# Mutations in a minibinder designed against a DUF507 family protein

The binder covered two neighbouring features of its target, a DUF507 family protein from Syntrophobacteraceae: an extended strand near the N-terminus and a helical patch near the C-terminus. The binder, an 86-residue minibinder with one strand and three helices, paired its strand with the target's and laid its first helix across both features.

Target sequence, possibly one domain of the protein: MSRWMQIDIRLLPVYGPGGLRKVFPKIAAFLKERGYQRSLEQEPSLYHLVEVLERVRKDPNVPSPEKGDLEAAGFDRLVAVRDEARLHLLARRLNELDRSLYVLEDLFQDLERDLN

Starting binder: SFTLVLEIEYDDDNRGTALKILFIIMNLRKKVEEIDEDESLGFKEKLEKIIKEMRETIEELKKIDSKIAKKVIKKIEEFIKKLEKQ

All structures and binding changes were computed, and none was measured in the laboratory. Each mutant was compared with its parent, the best design up to that point. Mutations always refer to the binder, and target residues are identified as such.

## 1. Ile8Leu and Tyr10Phe

With Ile8Leu and Tyr10Phe installed, the binder was predicted to be far inferior, and the parent was kept. Both positions lay in the binder's strand, where Ile8 had packed against target Leu11 and Tyr10 against target Leu11, Leu12 and Pro13. The mutant could not be placed reliably on the target. Losing isoleucine's strand-favouring β-branch or tyrosine's hydroxyl may have mattered, but the two effects were not separated.

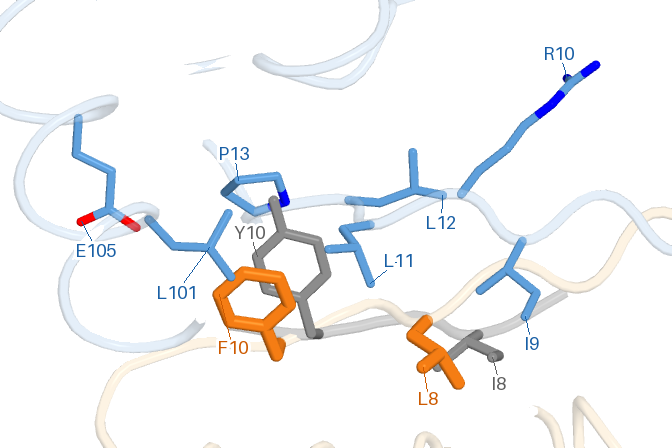
Ile8Leu and Tyr10Phe near target Leu11, Leu12 and Pro13, with old side chains in gray, new ones in orange and target residues in blue. The close-ups each come from a single predicted structure, whose polar contacts are dashed; the text counts only contacts that most of the models share.

## 2. Ser1Gln, Glu7Phe and Arg29Ala

The computed reading of Ser1Gln, Glu7Phe and Arg29Ala was a large loss in affinity, so none was retained. In the parent, Ser1 touched target Trp4, Glu7 formed a salt bridge with target Arg10, and Arg29 in the first helix lay across target Ile7 and Ile9. No dependable complex emerged. Phenylalanine cannot form that salt bridge and alanine has little reach, so either could have contributed.

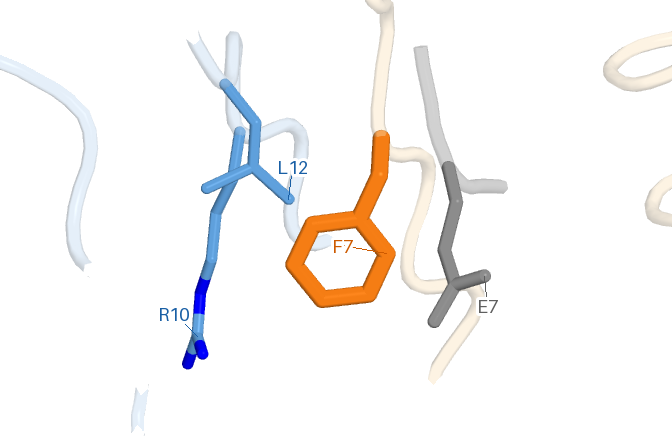
Glu7Phe beside target Arg10 and Leu12.

## 3. Leu4Arg, Leu6Met and Tyr10Val

Against the parent, Leu4Arg, Leu6Met and Tyr10Val were predicted to leave a much poorer binder, and were discarded. The three original residues had made backbone hydrogen bonds along the target strand from Gln6 to Val14, and Leu4 had also packed on target Ile7. The mutant's placement was uncertain. A charge at position 4 and a smaller side chain at position 10 plausibly weakened the nonpolar packing that supported the pairing.

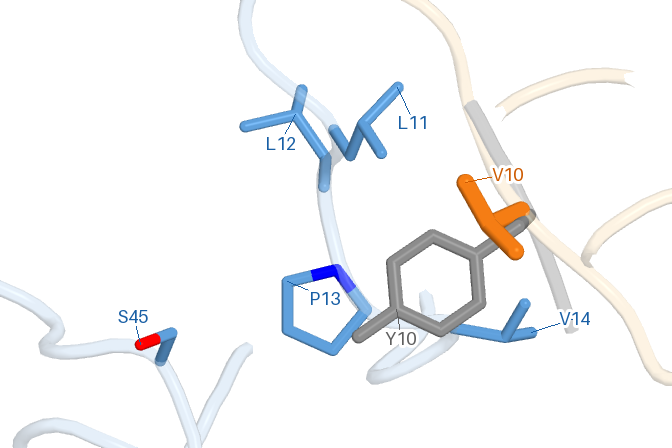
Tyr10Val beside target Leu11, Leu12, Pro13 and Val14.

## 4. Asp36Glu, Phe43Ile and Lys49Ser

Under Asp36Glu, Phe43Ile and Lys49Ser, predicted affinity held about steady, and the parent remained. Glu36, in the first helix, kept the aspartate's salt bridge to target Arg3. It exchanged a hydrogen bond to target Trp4 for one to the backbone of target Met5, and packed against both residues. In the second helix, Ile43 touched target Trp4 as phenylalanine had, suggesting that a ring was dispensable there. Position 49 made no lasting target contact in either form.

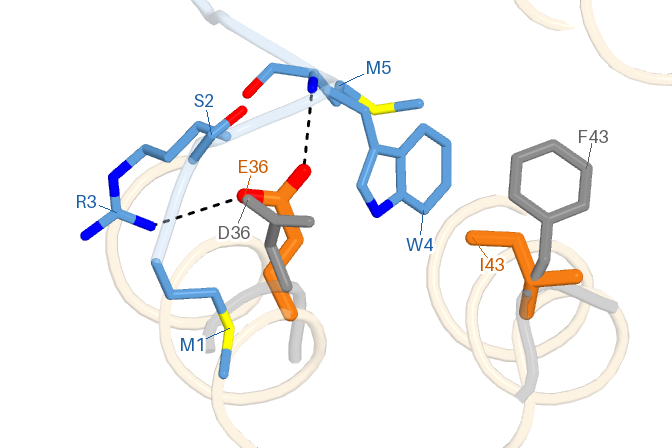
Asp36Glu and Phe43Ile around target Arg3, Trp4 and Met5.

## 5. Ile8Thr and Leu19Phe

Modelling of Ile8Thr with Leu19Phe suggested severe harm to binding, and the pair was dropped. Leu19, in the first helix, had nestled among target Leu94, Leu97, Asp98 and Leu101. Phenylalanine may have been too bulky for that site, while threonine put a hydroxyl where Ile8 had met target Leu11. No trustworthy bound structure was available to test either idea.

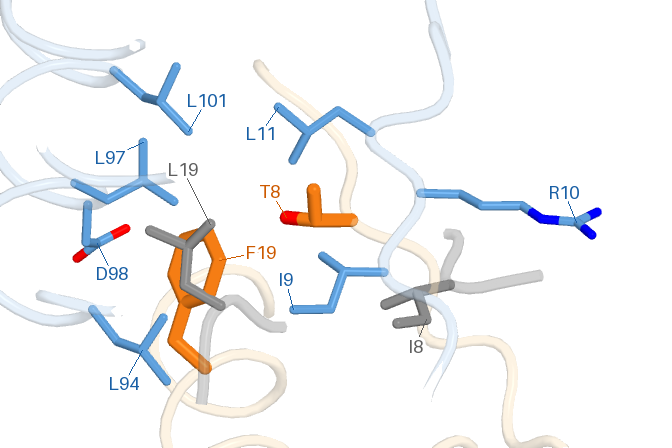
Ile8Thr and Leu19Phe with target Leu11, Leu94, Leu97, Asp98 and Leu101.

## 6. Thr3Ile, Tyr10Leu and Phe43Tyr

In silico, the affinity of the Thr3Ile, Tyr10Leu and Phe43Tyr mutant declined relative to the parent, which was kept. Thr3 had rested on target Gln6 and Phe43 on target Trp4. The mutations removed a hydroxyl from the first contact, added one to the second, and took away the ring beside target Leu11 to Pro13. The binding mode was unresolved, leaving the cause open, although every Tyr10 replacement so far had accompanied a predicted loss.

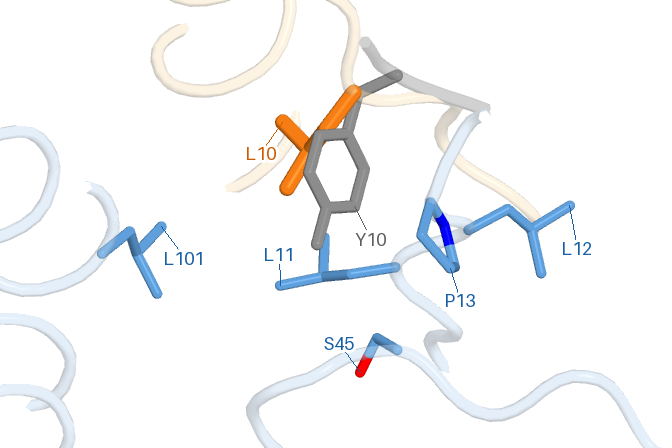
Tyr10Leu near target Leu11, Leu12, Pro13 and Leu101.

## 7. Asp12Glu, Leu19Ile and Phe23Lys

With Asp12Glu, Leu19Ile and Phe23Lys installed, the binder was expected to be inferior, and the parent stood. Phe23, in the first helix, had covered target Leu89, Arg92, Leu94 and Leu97. Lys23 retained only target Leu94, and Ile19 merely grazed the helical patch that leucine had packed against. This thinning of hydrophobic contact probably explained the decline. In the loop, Asp12 had sat near the like charge of target Glu105, which Glu12 only brushed.

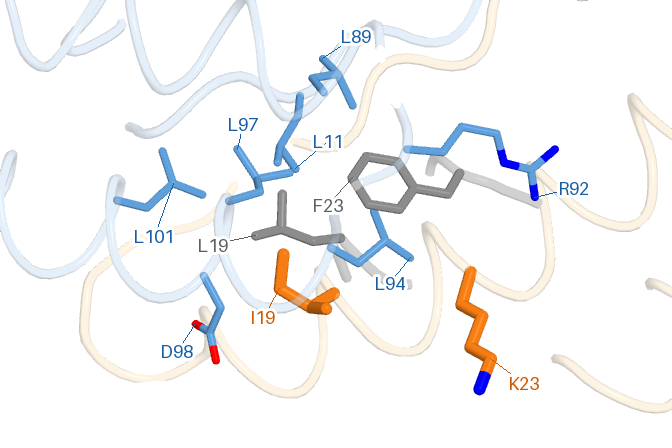
Leu19Ile and Phe23Lys facing target Leu89, Arg92, Leu94, Leu97 and Leu101.

## 8. Glu7Asp, Ile25Ser and Lys30Glu

The computed reading of Glu7Asp, Ile25Ser and Lys30Glu was a gain in affinity, and this mutant became the parent. Asp7 preserved the salt bridge to target Arg10, and Ser25 still touched target Ile9. Lys30, in the first helix, had made no stable target contact, whereas Glu30 formed a salt bridge with target Arg92. Binder Asn27 also gained a hydrogen bond to that arginine. The charge reversal was an attractive explanation, but it was not tested alone.

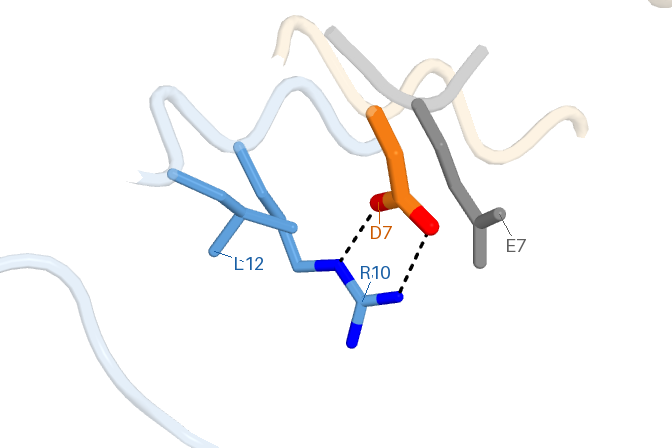
Glu7Asp beside target Arg10 and Leu12.

## 9. Phe2Asn, Gly16Leu and Thr57Ser

Against the parent, Phe2Asn, Gly16Leu and Thr57Ser were predicted to give a better binder, and all were carried forward. Gly16, in the first helix, had scarcely reached target Leu94, but Leu16 packed against both it and target Asp98. The added nonpolar surface and leucine's greater helix propensity may each have helped. Asn2 kept the backbone hydrogen bonds to target Trp4 and Gln6 and packed on the tryptophan. Position 57 remained outside the interface.

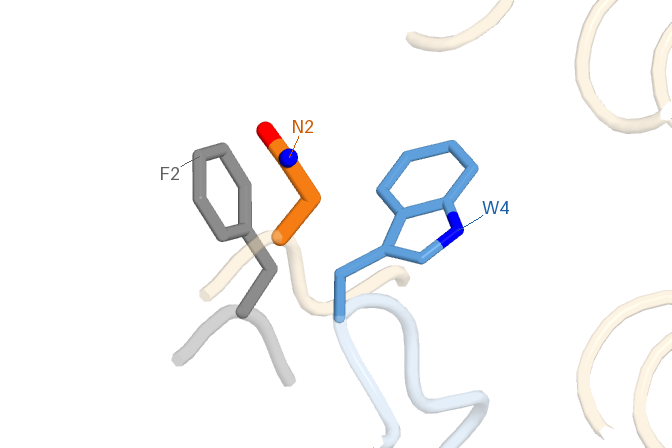
Phe2Asn beside target Trp4.

## 10. Tyr10Trp, Leu19Met and Lys46Met

Under Tyr10Trp, Leu19Met and Lys46Met, predicted affinity fell, and the parent was retained. Trp10 preserved the backbone pairing and touched target Leu11 and Leu101, but lost tyrosine's packing on target Leu12 and Pro13. Met19 and the unchanged binder Arg15 both lost contact with target Leu101. Met46, in the second helix, packed on target Trp4, which lysine had only skimmed. That addition apparently did not offset the altered fit elsewhere.

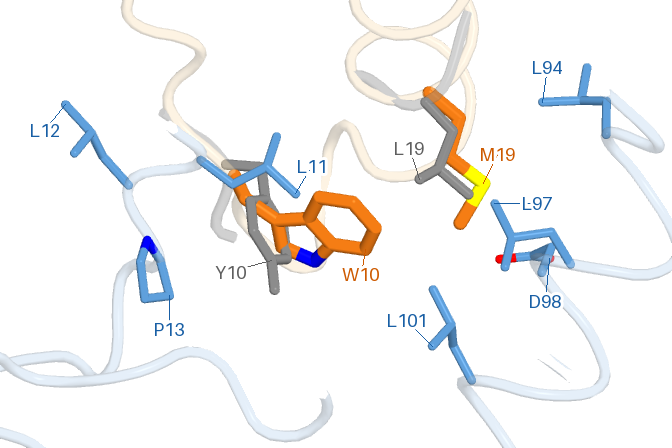
Tyr10Trp and Leu19Met with target Leu11 to Pro13, Leu94, Leu97 and Leu101.

## 11. Ile8Val, Arg15Lys and Lys46Asp

Modelling of Ile8Val, Arg15Lys and Lys46Asp pointed to much weaker binding, and none was kept. Arg15, in the first helix, had formed salt bridges with both target Asp98 and Glu105, an arrangement that lysine's single amino group might not reproduce. Valine shortened the side chain facing target Leu11, while Lys46 had been peripheral. The mutant lacked a well-defined bound position, so these explanations remained tentative.

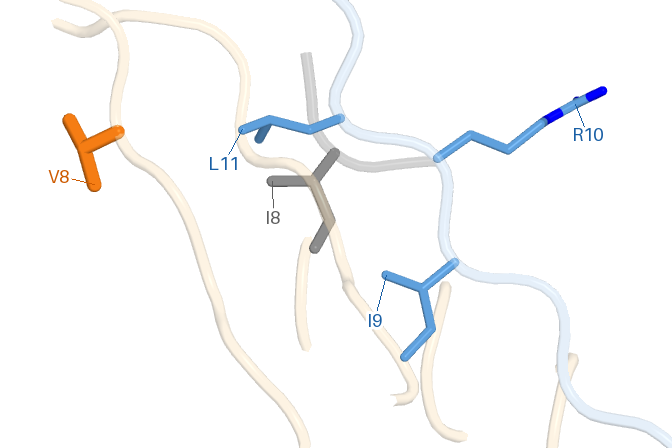
Ile8Val near target Ile9, Arg10 and Leu11, with the mutant laid onto the parent's pose.

## 12. Asn2Gln, Phe23Met and Glu39Arg

In silico, the affinity of the Asn2Gln, Phe23Met and Glu39Arg mutant was on par with that of the parent, which stayed in place. Gln2 reproduced the contacts of Asn2. Met23 lost target Arg93 but still covered target Leu89, Arg92, Leu94 and Leu97, suggesting that a large nonpolar side chain could substitute for the ring. Loop residue Glu39 had only grazed target Met1, and Arg39 made no persistent contact.

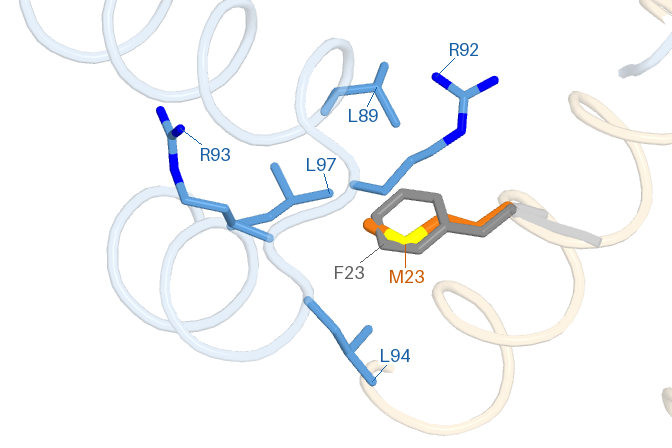
Phe23Met among target Leu89, Arg92, Arg93, Leu94 and Leu97.

## 13. Phe23Gln, Ser25His and Leu28Pro

With Phe23Gln, Ser25His and Leu28Pro installed, the binder was predicted to be far inferior, and the set was discarded. No reliable complex was obtained. Glutamine put a polar group at the leucine-rich site that Phe23 had covered, and histidine added bulk where Ser25 had touched target Ile9. Proline replaced a leucine that had packed on target Ile7 and, lacking a backbone NH, may have disrupted the first helix.

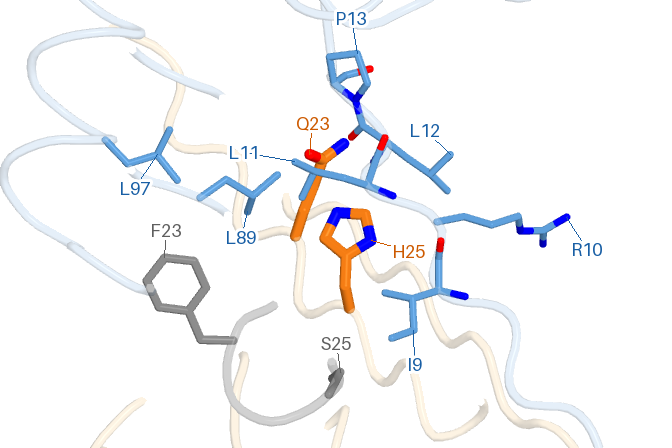
Phe23Gln and Ser25His near target Ile9, Leu89 and Leu97, with the mutant laid onto the parent's pose.

## 14. Arg29Glu and Asp36Met

The computed reading of Arg29Glu with Asp36Met was a gain in affinity, making this the new parent. Glu29 packed on target Ile7 and Ile9 as arginine had, so that contact did not seem to need a positive charge. Asp36 had touched target Arg3 and hydrogen-bonded to target Trp4, whereas Met36 packed across target Arg3, Trp4 and Met5. Glutamate had reached the same residues in mutant 4 without a predicted gain, so methionine's nonpolar character may have helped, though Glu29 could also have contributed.

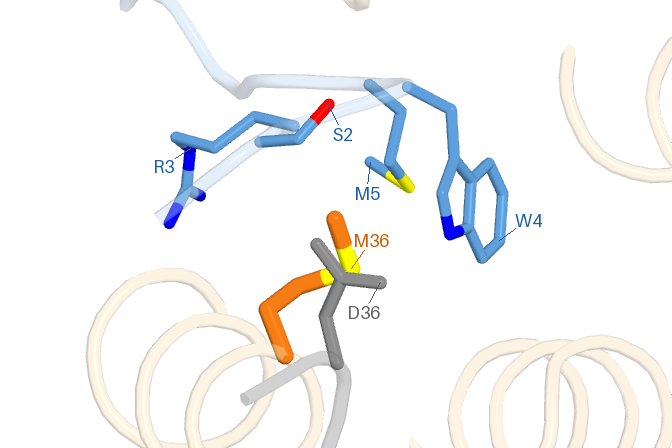
Asp36Met beside target Arg3, Trp4 and Met5.

## 15. Val5Arg, Lys20Thr and Phe79Met

Against the parent, Val5Arg, Lys20Thr and Phe79Met were predicted to leave a poorer binder, and were not adopted. Thr20, in the first helix, hardly reached target Leu94, on which the longer lysine had packed. Strand position 5 was marginal to the interface before and after. Met79, in the third helix, kept phenylalanine's contact with target Met5, although binder Val32 lost its own. These modest changes did not identify a clear cause.

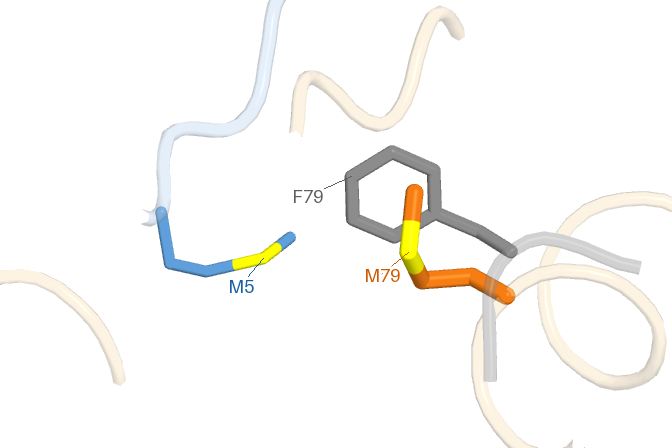
Phe79Met beside target Met5.

## 16. Leu4Ser and Leu16Met

Under Leu4Ser and Leu16Met, predicted affinity dropped sharply, and the parent was kept. Met16 retained leucine's contacts with target Leu94 and Asp98. Ser4 kept its backbone hydrogen bonds but no longer packed on target Ile7. Nearby, binder Ser1 lost contact with target Trp4, and binder Asn2 and Thr3 lost hydrogen bonds to target Gln6. This suggested that Leu4 had helped to hold the start of the strand in place.

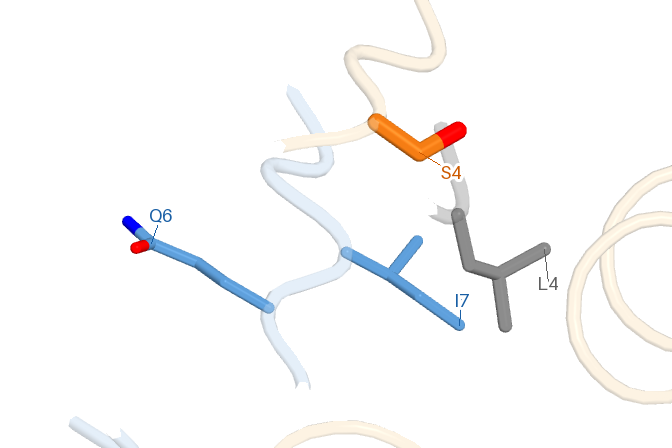
Leu4Ser beside target Gln6 and Ile7.

## 17. Leu4Thr, Asp11Leu and Leu16Met

Modelling of Leu4Thr, Asp11Leu and Leu16Met indicated much weaker binding, and the parent again stood. Thr4 lost the packing on target Ile7 and the backbone bond to target Asp8, while binder Asn2 lost its pairing with target Trp4 and Gln6. In the loop, Leu11 only brushed target Val14, against which aspartate had packed. Met16 kept its contacts, making position 4 the likelier cause, although Leu16Met was present in both this mutant and the previous one.

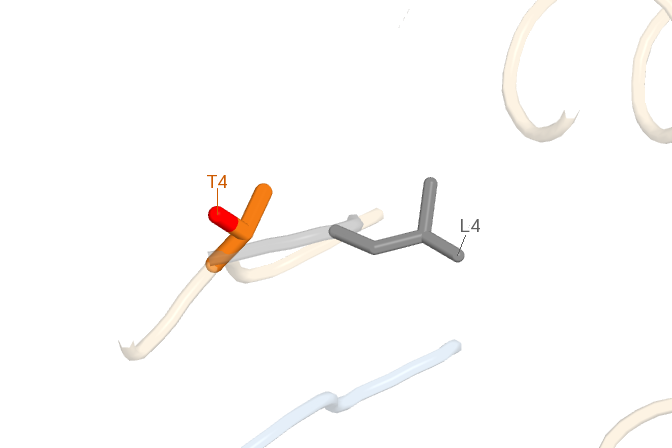
Leu4Thr, with the parent laid onto the mutant's pose and no target residue close enough to be drawn.

## The best design and what the target favoured

Mutant 14 was the best design, with a confidently modelled interface and predicted binding far better than that of the starting binder. It carried Phe2Asn, Glu7Asp, Gly16Leu, Ile25Ser, Arg29Glu, Lys30Glu, Asp36Met and Thr57Ser.

Final binder: SNTLVLDIEYDDDNRLTALKILFISMNLEEKVEEIMEDESLGFKEKLEKIIKEMRESIEELKKIDSKIAKKVIKKIEEFIKKLEKQ

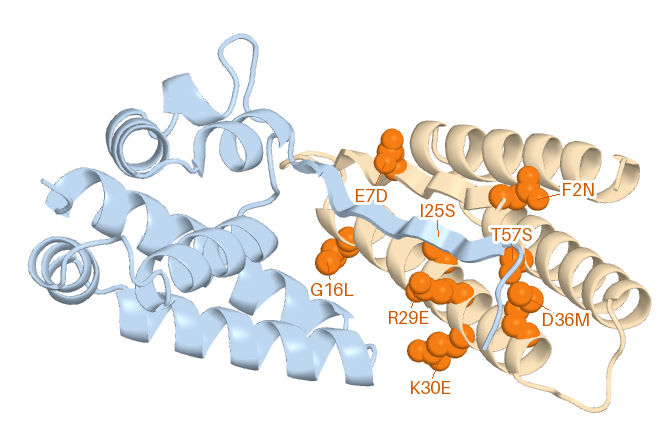
The final complex, with the target in pale blue, the binder in pale orange and side chains that differ from the start as orange spheres.

The predictions favoured a binder strand paired with target Trp4 to Leu12, supported by binder Leu4 against target Ile7 and binder Ile8 and Tyr10 against target Leu11. Every mutant altering one of those three binder residues fared worse, even with conservative replacements, though always alongside other mutations.

On the target's helical patch, the predictions favoured nonpolar binder side chains: leucine at 16 and 19, and phenylalanine or methionine at 23. Around target Trp4 and Met5, they favoured methionine at binder position 36 and accepted phenylalanine or isoleucine at 43. Complementary charges bordered this packing, with binder Asp7 facing target Arg10, binder Glu30 facing target Arg92, and binder Arg15 bridging target Asp98 and Glu105.

The predictions argued against polar side chains at binder positions 4 and 23, reshaping positions 8, 10 or 19, giving up the charge pairs at 7 and 15, and placing proline within the first helix.